A phenylalanine at the end of a helix marked this site on the (d)CMP kinase from Burkholderia, here represented by what may be a single domain. The binder was a 120-residue nanobody, numbered sequentially along its chain. All structures and binding outcomes described here were predicted by computation, and none came from an assay.

Target sequence: MKVCIVGPSGAGKSTIAMQLARRFNVATHEFDHVYWDMTGAEFVKNSDESMAQAIGNILEQDSWFVEGAYDKRMYPLLVECSLILRVEVSFSVRAVG

Starting nanobody: QVQLQESGGGLVQAGGSLRLSCAASGSTSSINIYGWYRQAPGKEREFVAGILGSGATLYADSVKGRFTISRDNDTVYLQMNSLKPEDTAVYYCAAIIIDTGGGGTVYDYWGQGTQVTVSS

This is the structural model for those sequences.
Amino acid sequence: MKVCIVGPSGAGKSTIAMQLARRFNVATHEFDHVYWDMTGAEFVKNSDESMAQAIGNILEQDSWFVEGAYDKRMYPLLVECSLILRVEVSFSVRAVG
Amino acid sequence: QVQLQESGGGLVQAGGSLRLSCAASGSTSSINIYGWYRQAPGKEREFVAGILGSGATLYADSVKGRFTISRDNDTVYLQMNSLKPEDTAVYYCAAIIIDTGGGGTVYDYWGQGTQVTVSS
């Protein structure tokens, strides 16, 4: 079971990923952690080699959930997904009345 | 709304087999994932197997190679082979609906459960 959860920041991607991970005991991956080295005071982009290795490590697993903003570097994960969830920010659209 | 009805539970000798069925009714076109869960006395409910609409499957390590989840339209099956006393539990069918349009909400629907008892 390979699921990609995509959408803009603040759309609820991490909430859905956590809720699914809890139900299935599957590791979740934030694509921002693939793209950025977040260990220092400032975020630094990982090298192309480091990103490719991280993506490859995820792809080697039988099951995974990945959440992130849409980015062309997610394509290797997106083409392997059995389910793609596109999460949209909620906005106030009410029925007449 | 989704209603789930399990059947096929019972008493079986260790090493035996059972097949559980789950019939879904209602708004079944909205279901993203079907799952089987189980709860033994004094334990938390645990995941057993899941299936996507695409047919992709997932199994807990404890049942991998012995159990097979499958789906035929709105009926989901759990084929349980090489049963062990440790598999004794109430088995629940679950339907999971993911609403991606409202900031992300996950809804669960549960059956009433079916008892599986594996004697040693």

That phenylalanine, target F24, was surrounded by binder I33, F47, L58 and I96. The nanobody's CDR2 loop lay against the target's N-terminal strand and S82, while CDR3 reached across the helix to the strand carrying L85 to V87. The starting design served as the first lead.

## Variant 1: T100->W and G102->N

In CDR3, T100 lay against target L85, R86 and V87 and hydrogen-bonded to the backbones of R86 and E88, while G102 only grazed S90. Changing them to tryptophan and asparagine gave probably looser binding than the current lead. W100 touched target I16 and V87 but lost the hydrogen bonds, and N102 found no stable partner. The nanobody shifted, suggesting that the indole was too bulky, although the changes were not separated.

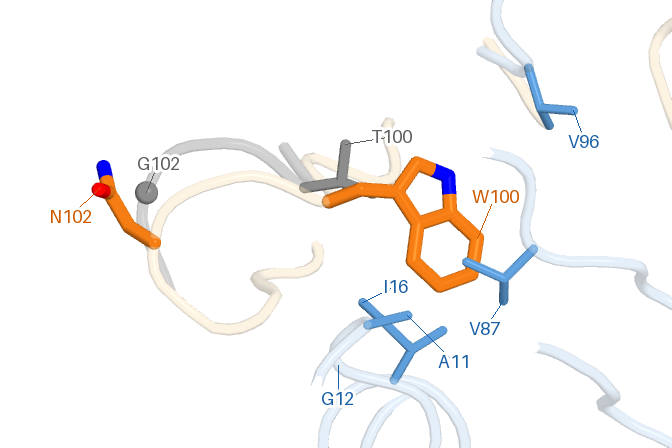
T100->W and G102->N near target I16 and V87, with the old binder laid onto the new pose; old side chains are gray, new ones orange and target residues blue. These views use one predicted model apiece and draw its polar contacts as dashes; the text goes by what most predictions agree on, which may be fewer bonds.

## Variant 2: L58->I

CDR2 residue L58 rested against target M1, F24 and V26. When introduced into this binder, L58->I had no predicted effect on binding. Isoleucine kept M1 and F24 but lost V26, so the exact shape of this hydrophobic side chain appeared to matter little. The lead was unchanged.

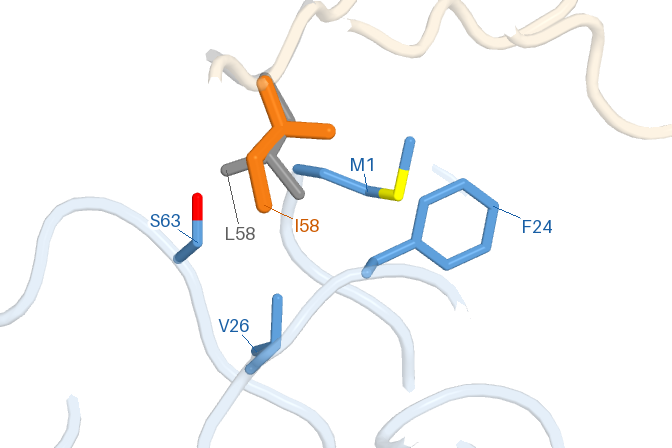
L58->I beside target M1, F24, V26 and S63.

## Variant 3: L52->D and A56->V

Also in CDR2, L52 contacted target M1, S82 and L83, and A56 brushed S82. Together, L52->D and A56->V seemed to leave predicted affinity intact. D52 hydrogen-bonded to S82 and V56 leaned on it, while binder S54 bonded to its backbone and I33 reached M1 and L83. These gains may have offset the loss of the leucine. Neither change was kept.

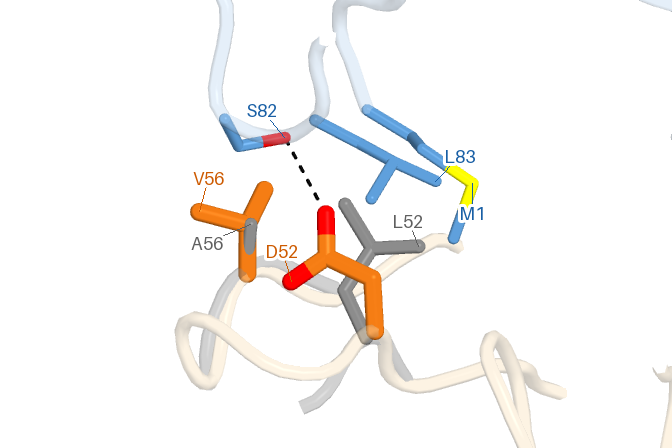
L52->D and A56->V with target M1, S82 and L83.

## Variant 4: T100->F

Phenylalanine replaced the threonine that held the target's L85 to E88 stretch. Taken on its own, T100->F appeared to disfavor binding in the model. Like tryptophan, F100 touched I16 and V87, gave up the hydrogen bonds and shifted the nanobody. Binder T57 also lost its backbone bond to target M1. An aromatic ring here was probably enough to disturb both loops.

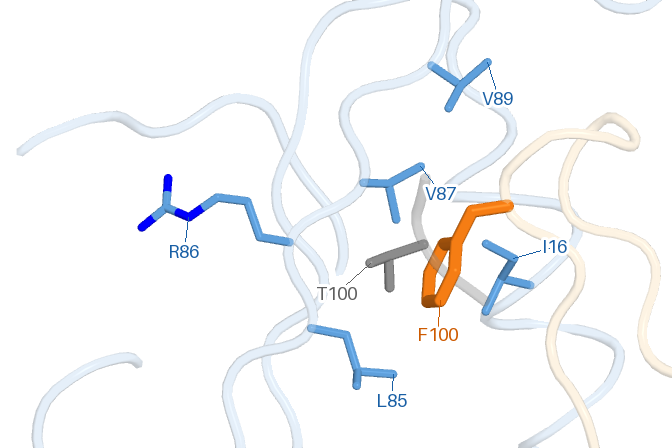
T100->F among target I16, L85, R86, V87 and V89.

## Variant 5: D99->Y and G101->H

On either side of binder T100, D99 made slight contact with target I16, and G101 with E88. The computed effect of D99->Y and G101->H on binding was neutral. Y99 made no lasting contact, whereas H101 hydrogen-bonded to E88. Such a bond at the rim may have gained little over bonding to water, and the lead stood.

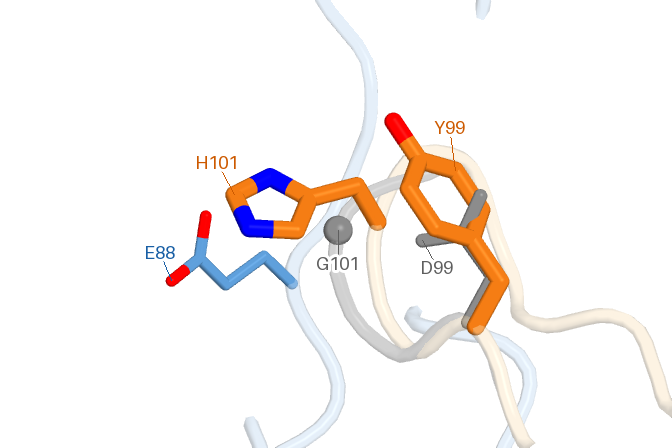
D99->Y and G101->H near target E88.

## Variant 6: A56->S

Binder A56, only just in reach of target S82, became serine. The variant was probably indistinguishable from the current lead. S56 skimmed M1, K2 and S82, its hydroxyl apparently finding no firm partner, and the change was dropped.

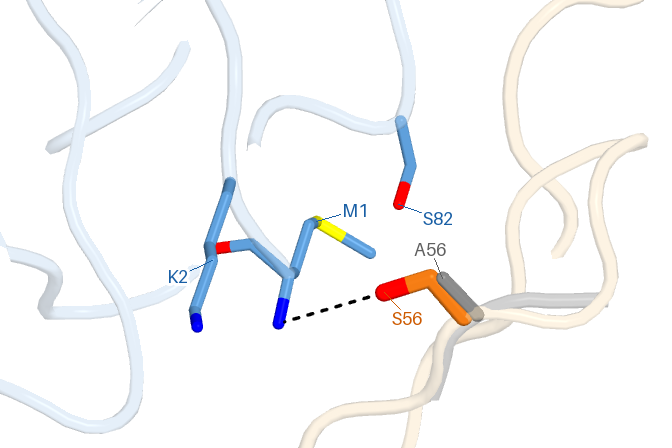
A56->S next to target M1, K2 and S82.

## Variant 7: T100->V

Binder T100 bonded to the backbones of target R86 and E88, and valine offered nearly the same shape without a hydroxyl. Once introduced, T100->V had no modelled effect on binding. V100 lost the bond to R86 but retained the backbone bond to E88 and the fit against L85, R86 and V87. A compact, beta-branched shape, well suited to an extended backbone, thus seemed more important than the hydroxyl. The lead retained threonine.

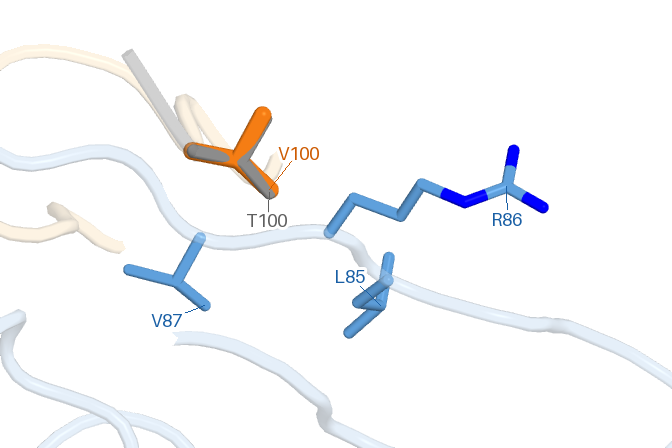
T100->V against target L85, R86 and V87.

## Variant 8: L58->I and T105->K

L58, which touched target M1, F24 and V26, again became isoleucine, and CDR3 residue T105, on the fringe of I16 and Q19, became lysine. The pair seemed to preserve predicted affinity. I58 this time kept the leucine's contacts, and K105 remained peripheral, so its charge presumably had little to act on. Neither was carried forward.

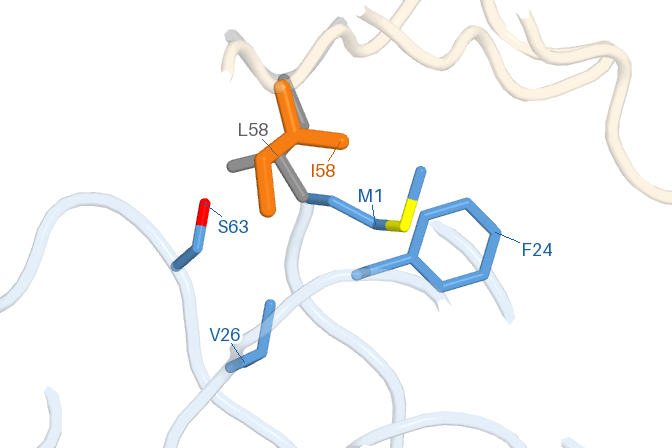
L58->I with target M1, F24, V26 and S63.

## Variant 9: G101->I and D108->G

In CDR3, G101 grazed target E88, while D108 formed a salt bridge with R23 on the helix. Taken together, G101->I and D108->G appeared to disfavor binding strongly in the prediction. The complex could not be modelled reliably, so new contacts were unknown. Removal of the salt bridge was the likelier cause, since position 101 had tolerated histidine, but isoleucine could also have strained the loop.

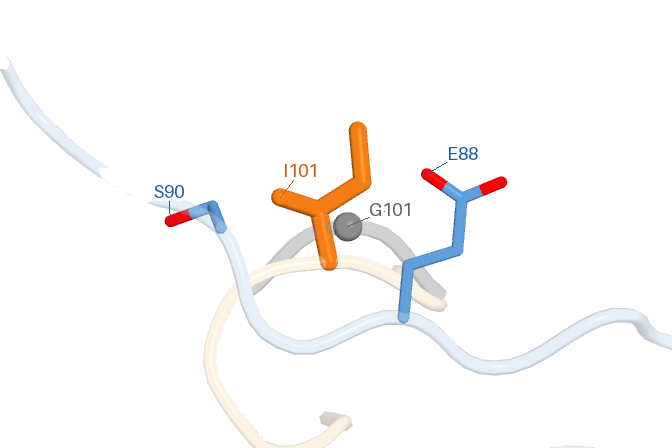
G101->I near target E88 and S90.

## Variant 10: G103->L

Binder G103, in the glycine run of CDR3, hovered near target A11, G12, V87, E88 and S90. The predicted effect of G103->L was neutral. Leucine formed no persistent contact, suggesting that the loop had room for a side chain but no pocket to reward one. Glycine stayed.

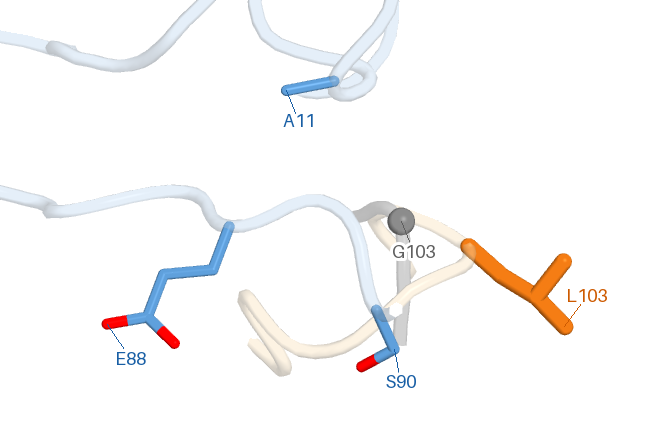
G103->L near target A11, E88 and S90.

## Variant 11: A56->D and G101->R

Binder A56 and G101 had only marginal contact with target S82 and E88, respectively. With aspartate and arginine in their places, the variant was predicted to bind more tightly, and it became the current lead. D56 nestled against M1 and S82 and hydrogen-bonded to S82 and the backbone of K2, whereas R101 merely grazed E88. A carboxylate could plausibly accept bonds that valine could not and serine had not reached. The contacts therefore pointed to D56, though it was never tested alone.

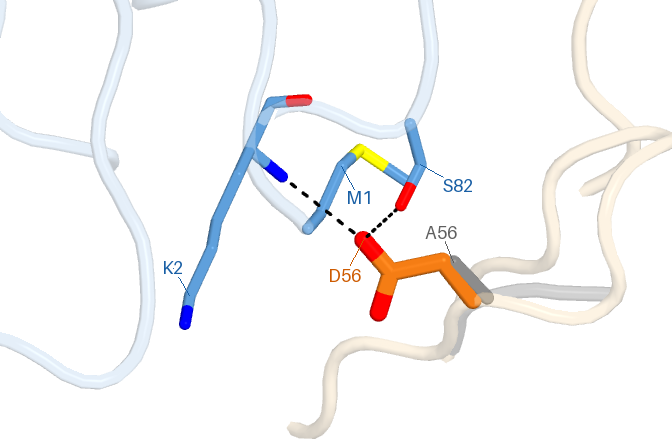
A56->D beside target M1, K2 and S82.

## Variant 12: T100->L and R101->G

Leucine replaced binder T100, still bound along target L85 to E88, and R101, at the edge of E88, reverted to glycine. When introduced into the lead, these changes impaired predicted binding. L100 touched L85 and R86 but lost V87 and the hydrogen bonds, and G101 had no steady partner. As with the aromatics, a side chain larger than threonine or valine may have pushed the backbones apart, although losing arginine could have contributed.

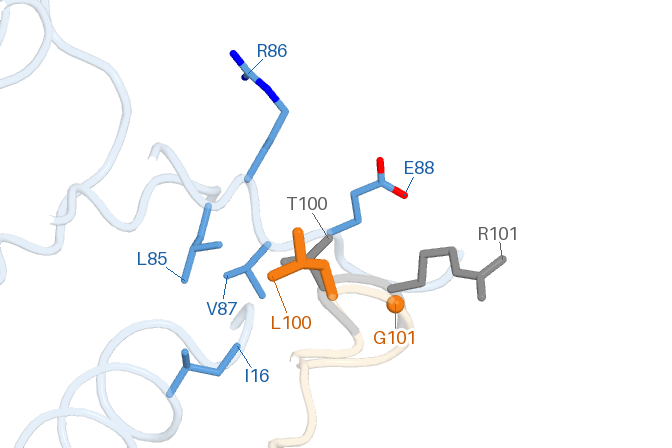
T100->L and R101->G with target I16 and L85 to E88.

## Variant 13: I96->G

Near the base of CDR3, I96 pressed against target F24. I96->G seemed to diminish predicted affinity sharply, and no dependable model of the complex emerged. Glycine would have stripped hydrophobic cover from the ring and might also have loosened the loop. Because this change was made alone, it gave direct support for keeping the isoleucine.

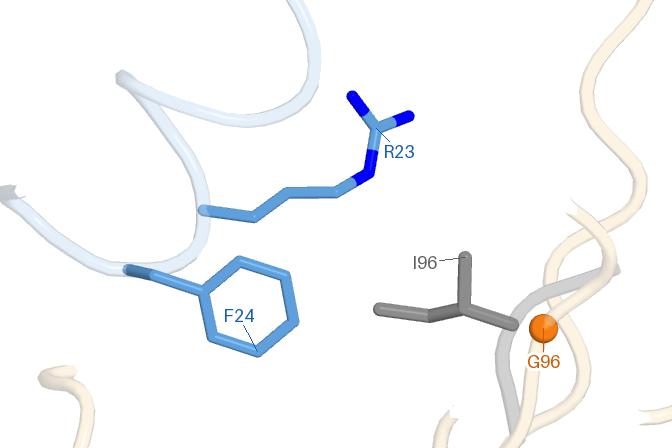
I96->G near target R23 and F24, with the variant laid onto the earlier design's pose.

## Variant 14: I98->T and D108->P

Binder I98 filled a hydrophobic patch formed by target I16, L20 and L85, and D108 paired with R23. In combination, I98->T and D108->P appeared highly unfavorable to modelled binding, and the nanobody could not be placed with confidence. Threonine would have brought a hydroxyl into the nonpolar patch, while proline removed the charge and constrained the backbone. Either could have been responsible, though both variants lacking D108 had fared very poorly.

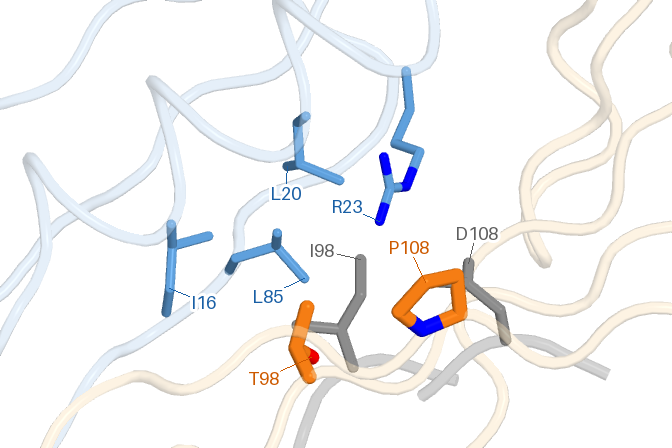
I98->T and D108->P with target I16, L20, R23 and L85.

## Variant 15: L58->K

Lysine replaced binder L58 in its seat against target M1, F24 and V26. The predicted effect of L58->K was favorable, and it was carried forward. K58 no longer leaned on F24, but kept M1 and V26 and hydrogen-bonded to the backbone of N25. Its methylene chain probably stood in for leucine, while its amine reached a carbonyl just past the helix end, which neither leucine nor isoleucine could do.

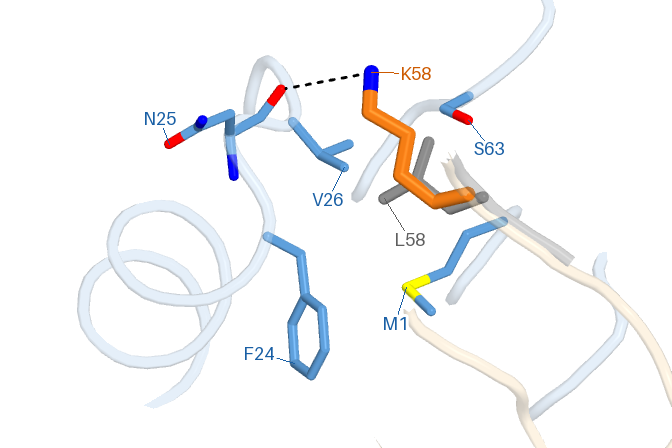
L58->K among target M1, F24, N25, V26 and S63.

## Variant 16: I33->A and G53->R

CDR1 residue I33 touched target F24, whereas G53 in CDR2 had no regular partner. The variant with I33->A and G53->R was probably tighter than the current lead, and both changes were kept. A33 still touched F24, and R53 lay against L83. Binder K58 gained a hydrogen bond to the F24 backbone, and the V106 backbone bonded to target Q19. The smaller alanine may have let the nanobody settle as arginine added contact, but their contributions were not separated.

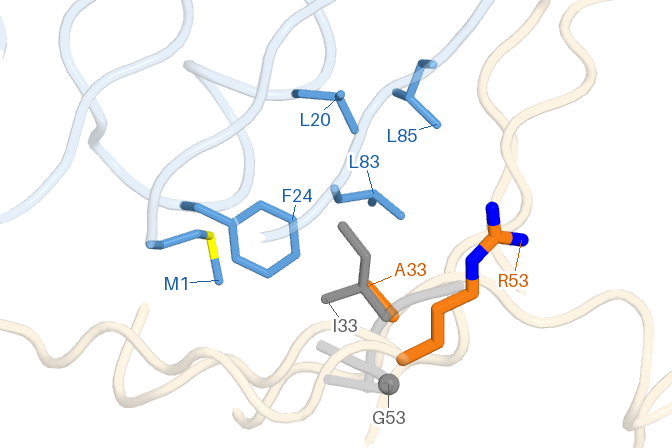
I33->A and G53->R with target M1, L20, F24, L83 and L85.

## What the predictions favored

The best design combined I33->A, G53->R, A56->D, L58->K and G101->R. It was predicted to bind far better than the starting nanobody, with a confidently modelled interface.

Final nanobody: QVQLQESGGGLVQAGGSLRLSCAASGSTSSINAYGWYRQAPGKEREFVAGILRSGDTKYADSVKGRFTISRDNDTVYLQMNSLKPEDTAVYYCAAIIIDTRGGGTVYDYWGQGTQVTVSS

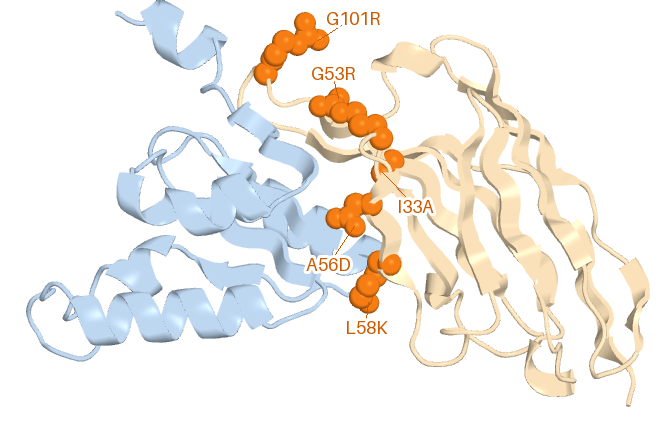
The final complex, with the target pale blue, the binder pale orange and side chains that differ from the start shown as orange spheres.

At the center of the site, the predictions favored hydrophobic cover for target F24, supplied by binder I96 together with F47 and A33. They also supported keeping a nonpolar I98 against target I16, L20 and L85 and an acidic D108 opposite R23, although those positions were altered only in paired changes. Position 100 called for a small beta-branched residue, threonine or valine, that preserved backbone bonding to target E88.

Around the target's N-terminus and helix end, the favored designs placed polar side chains where they could reach exposed backbone. Lysine at binder position 58 bonded to target F24 and N25, and, with less certain credit, aspartate at 56 bonded to M1, K2 and S82. New side chains at 99, 103 and 105 offered no predicted gain. The changes to avoid were aromatic residues and probably leucine at 100, glycine at 96, and combinations that removed the charge at 108.